The target was a MaoC family dehydratase from a Chloroflexota bacterium, possibly just one domain of it: MVIKTENLIGRSAEVTTKITSEVISRFAELCGDENPIHLSDEAAALQGFKGRIAHGVLQASFLSAIVGMELPGPGSVLQQMELKWLKPCYVGDEIRISLEITEAHESVQTVICKALITNQRGEVISRGRLQVGVGGLHG

The starting binder was a nanobody: QVQLQESGGGLVQAGGSLRLSCKASGIILSSYRTTWYRQAPGKERELVALITTGGSTETVDSVKGRFTISRDNVQNTVYLEMNNLKPEDTAVYYCNALRVVTEEDYWGQGTQVTVSS

In silico complex, binder last:
């Protein structure tokens, strides 16, 4: 069954989450990226950061969750993601992840989404473009 | 050219009220998420309130019930109505307009609010 995709354009979703040291430590253990800049304020400071920074790919994991659970939601398939990291995400930051569908392609049952991630200071820390398959969406 | 101009700041006694305005030129604010931020001396800038393109609003807990954000599409202006002001509300207040799909991010120059005890 072909999903009518034009009704998806302009739909948006947004999630706010706090980046804690526990979140970073669990993600490091899960994925194996235990680079000291994520786990030690002293190590991060030697590299010029104000303190420990979250993995850039942790932000990508939150985008994946929004795609799979919210917009387009269950049954969707994340096919491509381009994510650019513009500023570090520190322990204690609260990030707001915003996603909006900007293009829909009915013949191939896909949508294109734009993403921005901002912190509690109003800084844009990341931007993204996602391609998502929507042929598996069922109401 | 895009410009956000804040106004309405000033000196006010504790318990008083102010209404901040953010008037835009070069963009239509109803197409942007508009956010008021504030920055007190020696502190990091922090979110105060926002209004989405759809008109939904959010305020932080520290000002909930005292501050109200609204948008007037005819005047292309976003307001922050601040009631029962406290000395800790003293800060420079900034207007920000953000649009995800175009990655546009505009800031005003800020307006000073000073609340005396």
């Amino acid at each position: 069954m072909v999903i009518k995709t034009e009704n998806l354009i302009g739909r948006s979703a947004e999630v706010t989450t706090k980046i804690t040291s526990e979140v970073i430590s669990r993600f490091a253990e899960l994925c194996g990226d235990e680079n000291p800049i994520h786990l030690s304020d002293e190590a991060a400071a030697l590299q010029g950061f104000k303190g420990r920074i979250a993995h850039g790919v942790l932000q990508a994991s939150f985008l994946s969750a929004i795609v799979g659970m919210e917009l387009p939601g269950p049954g969707s398939v994340l096919q491509q993601m381009e994510l650019k990291w513009l500023k570090p995400c520190y322990v204690g930051d609260e990030i707001r992840i915003s996603l909006e569908i900007t293009e829909a392609h009915e013949s191939v049952q896909t949508v294109i989404c734009k993403a921005l991630i901002t912190n509690q200071r109003g800084e844009v820390i990341s931007r993204g473009r996602l391609q998502v398959g929507v042929g598996g969406l069922h109401g | 050219q895009v410009q956000l101009q804040e106004s309405g700041g000033g000196l006010v006694q504790a318990g008083g009220s102010l209404r901040l305005s953010c008037k835009a030129s070069g963009i239509i604010l109803s197409s942007y998420r508009t956010t008021w931020y504030r920055q007190a001396p020696g502190k990091e800038r922090e979110l105060v309130a926002l209004i989405t393109t759809g008109g939904s609003t959010e305020t932080v807990d520290s000002v909930k019930g005292r501050f109200t954000i609204s948008r007037d599409n005819v005047q292309n202006t976003v307001y922050l109505e601040m009631n029962n002001l406290k000395p800790e509300d003293t800060a420079v207040y900034y207007c920000n307009a953000l649009r995800v799909v175009t990655e546009e991010d505009y800031w005003g120059q800020g307006t000073q609010v000073t609340v005396s005890s």

The site was a patch of β-strands and a neighboring loop. The nanobody's CDR3 lay across target Lys114, Leu116 and Arg127, its CDR1 and CDR2 reached Glu14 and Arg96, and its framework met the loop from Gln120 to Gly122. Residues are numbered sequentially along each chain, not by an antibody scheme. Every structure and binding effect here was computed, not measured.

Swapping the binder's aspartate 105 to glutamate seemed to diminish predicted affinity sharply. In CDR3, Asp105 had only grazed target Val124, and with Glu105 the nanobody could not be placed reliably. So faint a contact does not explain so large a loss, and the starting design remained the current lead.

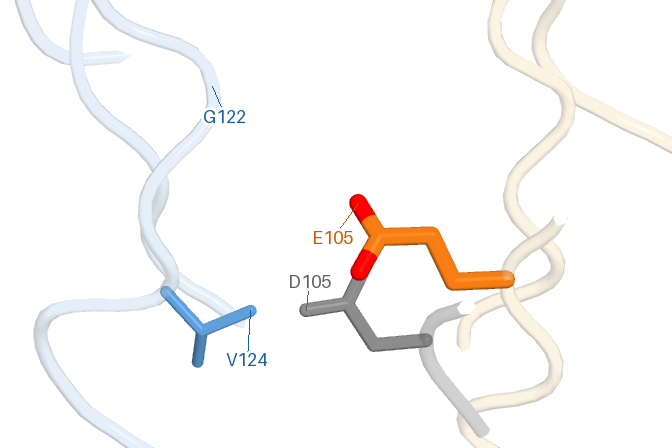
Aspartate 105 to glutamate near target Gly122 and Val124, with the old side chain gray, the new one orange and target residues blue. Only one of the repeated predictions is pictured each time, with dashes for its possible hydrogen bonds; the text goes by what most predictions agree on, which may be fewer bonds.

Relative to the current lead, arginine 99 to isoleucine greatly weakened the predicted association. Arg99, also in CDR3, had just brushed target Leu116, and the mutant had no dependable binding mode. The contacts say little about why, though the arginine may have helped shape its own loop.

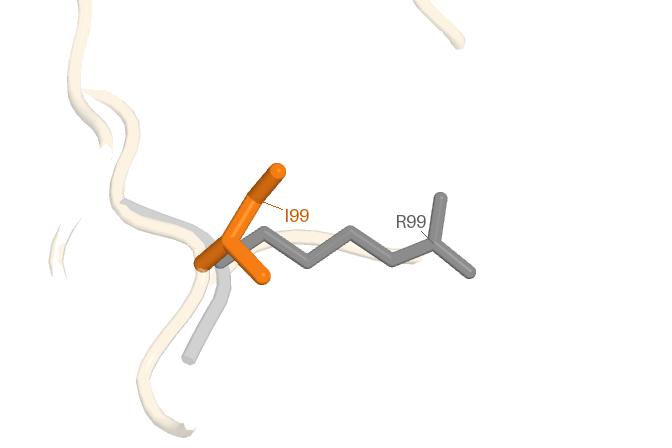
Arginine 99 to isoleucine, overlaid on the earlier pose, with no target residue close enough to draw.

The next mutant changed valine 100 to tyrosine, and its modelled grip was much looser. Val100 had rested against target Lys114, Ala115 and Leu116, whereas the tyrosine version found no convincing position. A large aromatic ring was probably a poor substitute for a compact side chain lying so close to the strand.

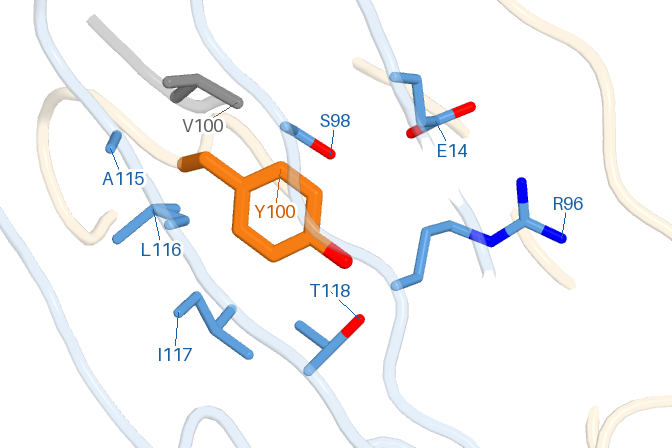
Valine 100 to tyrosine, overlaid on the earlier pose, near target Ser98, Ala115 and Leu116.

Changing arginine 33 to tyrosine in CDR1 appeared to cut computed affinity severely. Arg33 had formed a salt bridge with target Glu14 and a hydrogen bond with Ser98, despite the like charge of Arg96 nearby. Tyrosine can donate a hydrogen bond but cannot supply the positive charge, which may be why this mutant's placement was uncertain.

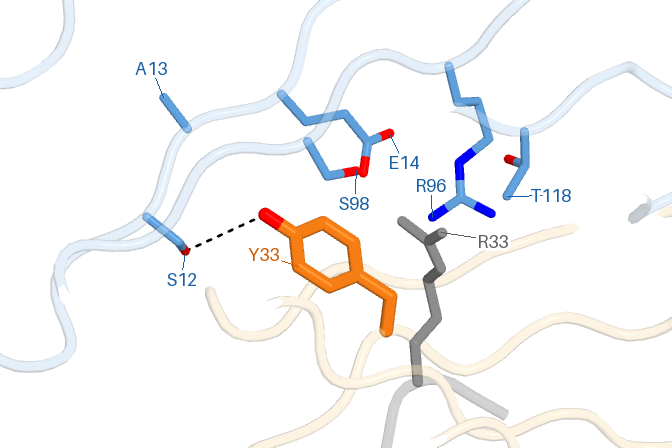
Arginine 33 to tyrosine beside target Glu14, Arg96 and Ser98.

Against the current lead, valine 100 to alanine made the predicted association far weaker. No reliable complex emerged to replace the valine's packing on target Lys114 through Leu116. With both a larger and a smaller residue faring badly, the position seemed to need something close to valine's size and shape.

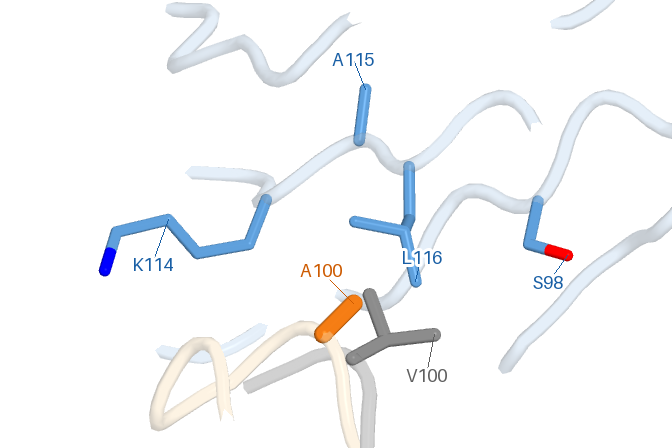
Valine 100 to alanine near target Lys114, Ala115 and Leu116.

The binder was then altered by swapping glutamate 103 to methionine, which loosened its expected hold drastically. From CDR3, Glu103 had made salt bridges with target Lys114 and Arg127 and had packed against the arginine. Methionine has similar reach but no charge, and the mutant's lack of a settled pose suggested that the charge mattered.

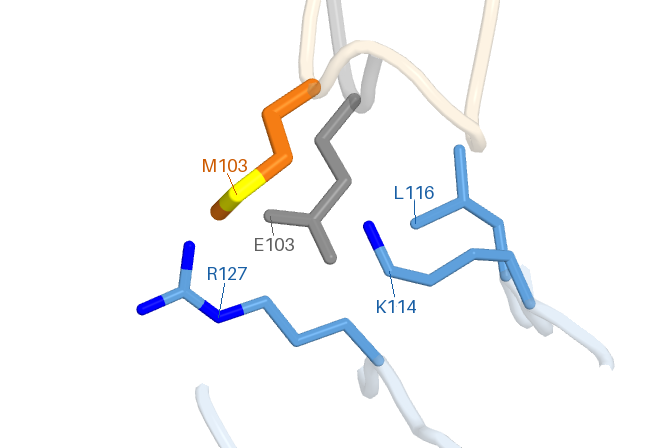
Glutamate 103 to methionine, overlaid on the earlier pose, with target Lys114, Leu116 and Arg127.

Swapping aspartate 105 to tyrosine seemed to enhance predicted affinity. Where the aspartate had hardly reached target Val124, the ring packed against it. Either the added nonpolar contact or the removal of a negative charge, which glutamate had retained, could have helped. This mutant became the current lead.

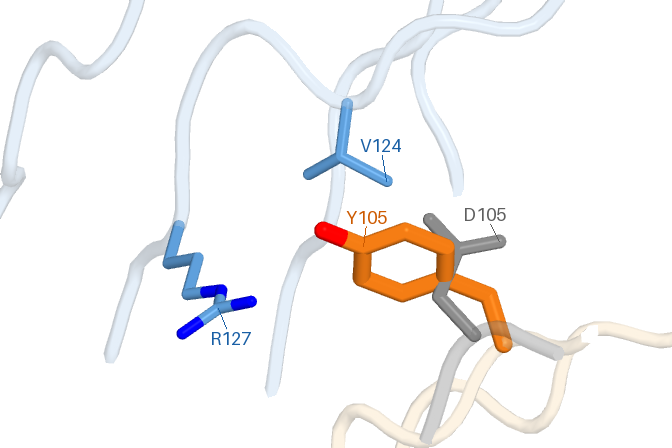
Aspartate 105 to tyrosine near target Val124 and Arg127.

Compared with that lead, arginine 33 to asparagine together with valine 101 to leucine weakened the modelled association greatly. Arg33 had bonded to target Glu14 and Ser98, while Val101 in CDR3 had packed on Glu100 and Thr102 and made a backbone hydrogen bond to Lys114. The double mutant could not be positioned with confidence. Losing the arginine's charge again was a plausible cause, but the two swaps could not be separated.

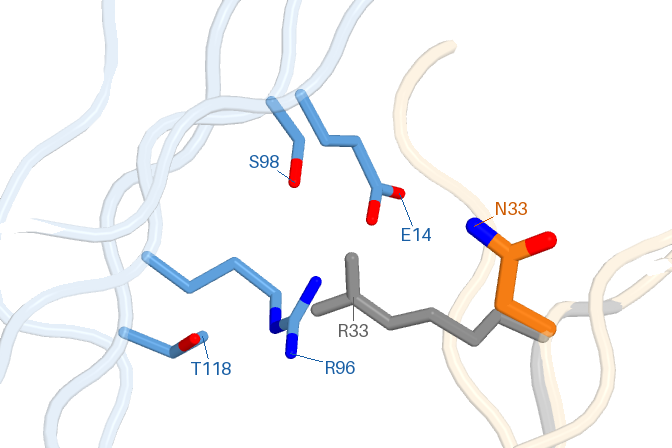
Arginine 33 to asparagine, overlaid on the earlier pose, near target Glu14, Arg96, Ser98 and Thr118.

Another mutant changed threonine 53 to lysine in CDR2, and its predicted grip tightened. Thr53 had made no lasting contact, but the longer, positively charged lysine formed a salt bridge with target Glu100. The binder's Leu50 also came to rest on target Arg96. The new charge pair was the likeliest source of the gain, and Lys53 joined Tyr105 in the current lead.

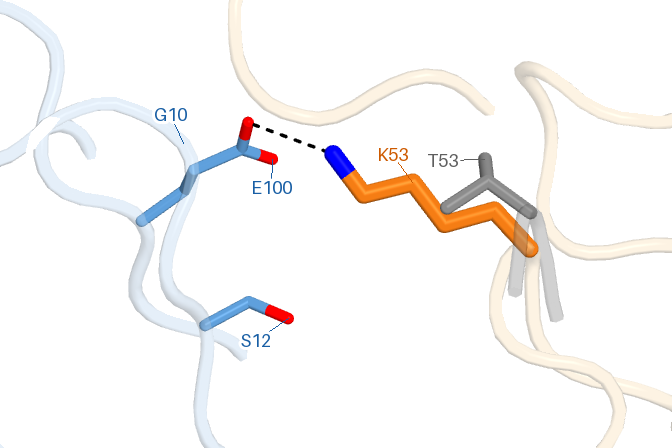
Threonine 53 to lysine with target Gly10, Ser12 and Glu100.

Changing valine 100 to glycine seemed to reduce computed affinity steeply. The side chain that had lain on target Lys114, Ala115 and Leu116 was gone, and the complex became ill defined. Glycine also frees the backbone, so CDR3 may have lost stiffness as well as packing.

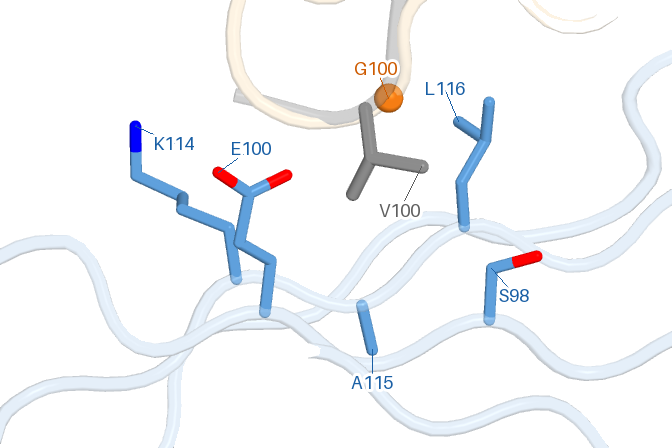
Valine 100 to glycine near target Lys114, Ala115 and Leu116.

Relative to the current lead, leucine 98 to tyrosine left the predicted association much weaker. Leu98 in CDR3 had made a simple hydrophobic contact with target Leu116, and the mutant gave no trustworthy arrangement. A rigid ring tipped with a hydroxyl presumably fitted this spot less well than a branched aliphatic chain.

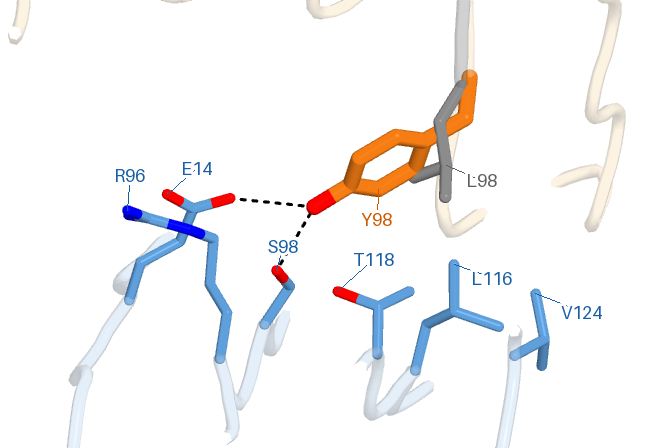
Leucine 98 to tyrosine near target Leu116, Thr118 and Val124.

The binder's glutamate 58 was swapped to aspartate, and its modelled grip stayed about as it was. Both versions of this CDR2 residue formed a salt bridge with target Arg96, whose long, flexible side chain could probably accommodate the shorter acid. The current lead kept Glu58.

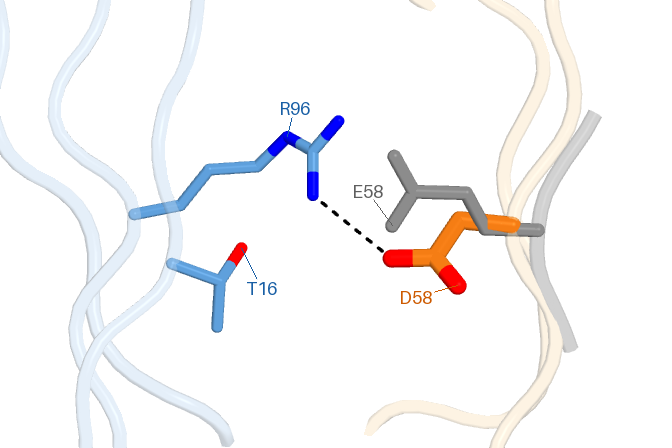
Glutamate 58 to aspartate beside target Thr16 and Arg96.

Swapping leucine 50 to methionine in CDR2 seemed to leave predicted affinity intact. Methionine packed on target Arg96 as leucine had, one nonpolar chain standing in for another. A hydrogen bond that the binder's Arg33 had by then acquired with target Thr118 disappeared at no evident cost. The swap was not carried forward.

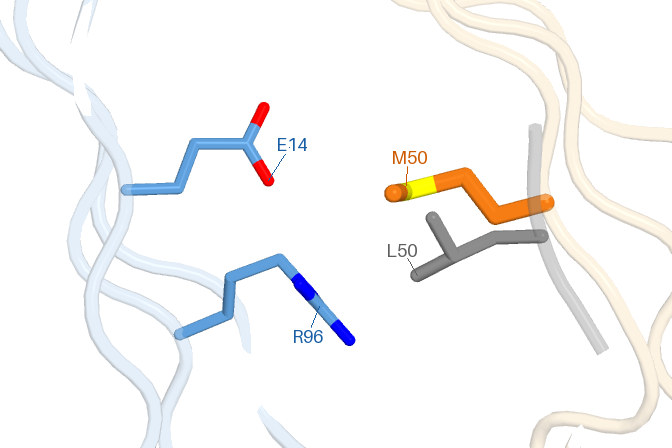
Leucine 50 to methionine near target Glu14 and Arg96.

Tried again, this time on the lead containing Lys53 and Tyr105, glutamate 103 to methionine greatly weakened the computed association. Here the glutamate had packed on target Arg127 and formed a salt bridge with it. Methionine packed on both Leu116 and Arg127, but the salt bridge was lost, as was the backbone hydrogen bond from the binder's Val101 to target Lys114. Extra nonpolar contact apparently could not make up for those polar ones.

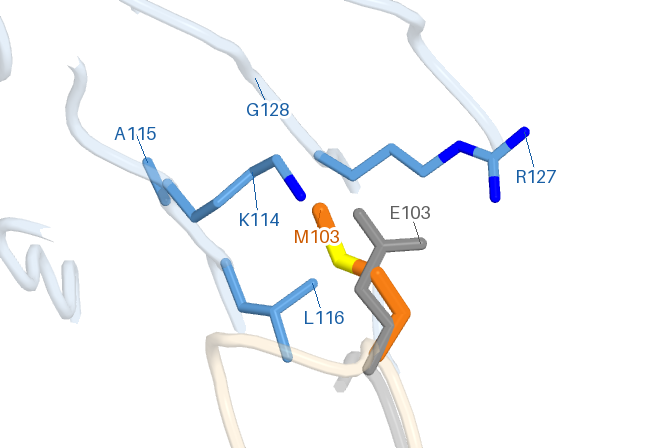
Glutamate 103 to methionine among target Lys114, Leu116 and Arg127.

Next, threonine 52 was changed to glycine in CDR2, with the expected hold essentially unchanged. Thr52 had only skimmed target Glu14, and glycine made no steady contact. The binder's Leu50 also stopped packing on target Arg96, suggesting that neither contact contributed much. The current lead retained Thr52.

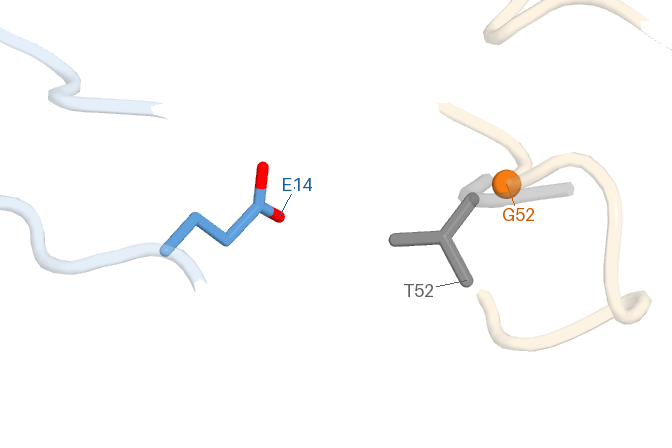
Threonine 52 to glycine near target Glu14.

Changing leucine 98 to phenylalanine appeared to diminish predicted affinity heavily. The ring kept the contact with target Leu116 and added one with Thr118, while the binder's Arg33 lost its hydrogen bond to that threonine. The same bond had vanished harmlessly in the Met50 mutant, so its loss was an incomplete explanation. Since tyrosine had also fared badly, aromatic bulk itself looked unwelcome here.

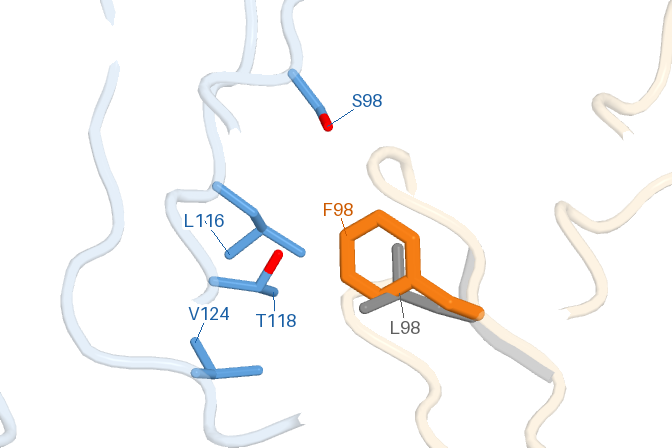
Leucine 98 to phenylalanine with target Ser98, Leu116, Thr118 and Val124.

Relative to the current lead, isoleucine 28 to threonine combined with tyrosine 105 to glutamine strengthened the predicted association. Position 28 in CDR1 had no steady target contact either way, and Gln105 traded the tyrosine's packing on target Val124 for light touches on Gly122 and Val124. Elsewhere in CDR3, Val100 left target Lys114, Ala115 and Leu116 for Ser98, and Glu103 gained packing on Lys114.

That rearrangement may have helped, though neither swap could be credited alone. It did suggest that a ring at 105 was dispensable. Both swaps went into the current lead.

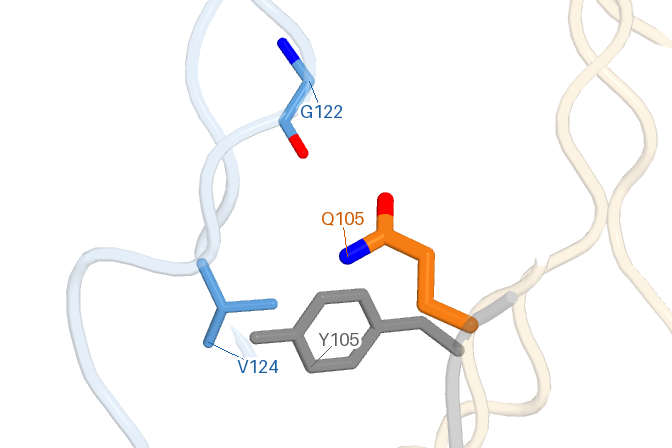
Tyrosine 105 to glutamine near target Gly122 and Val124.

The binder was altered by valine 100 to isoleucine plus glutamate 103 to aspartate, and its modelled grip loosened. Ile100 kept the contact with target Ser98 and added Leu116. Asp103 still touched Leu116 and formed a salt bridge with Arg127, but gave up the bridge to Lys114 and the packing on both basic residues. The shorter acid may have been unable to span the pair, although isoleucine could have shared the blame. Neither swap was kept.

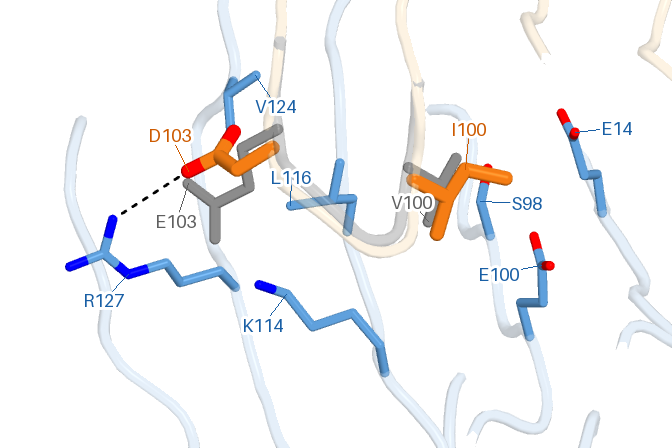
Glutamate 103 to aspartate and valine 100 to isoleucine, with target Ser98, Lys114, Leu116 and Arg127.

The best design overall carried isoleucine 28 to threonine, threonine 53 to lysine and aspartate 105 to glutamine. It had a confidently modelled interface and was predicted to bind far better than the start: QVQLQESGGGLVQAGGSLRLSCKASGITLSSYRTTWYRQAPGKERELVALITKGGSTETVDSVKGRFTISRDNVQNTVYLEMNNLKPEDTAVYYCNALRVVTEEQYWGQGTQVTVSS

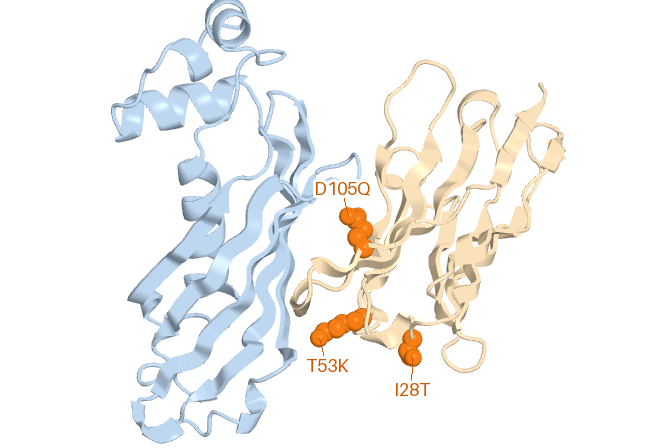
The final complex, with the target pale blue, the binder pale orange and side chains that differ from the start as orange spheres.

For this target, the predictions favored complementary charges around a modest hydrophobic center. The binder's Arg33 paired with target Glu14, Lys53 with Glu100, and Glu103 with Lys114 and Arg127, while either acid at 58 served for Arg96. Between them, binder Leu98, Val100 and Val101 packed on the strands. Framework residues Tyr37, Glu44, Arg45, Leu47 and Trp107 held the target's Gln120 to Gly122 loop, though none of them was varied.

The predictions also favored keeping Arg99 and placing a neutral residue at 105, and they tolerated the swaps tried at 50 and 52. They argued against rings at 98 or 100, shrinking Val100, and removing the charge at 33 or 103, where a full-length glutamate looked the safest choice.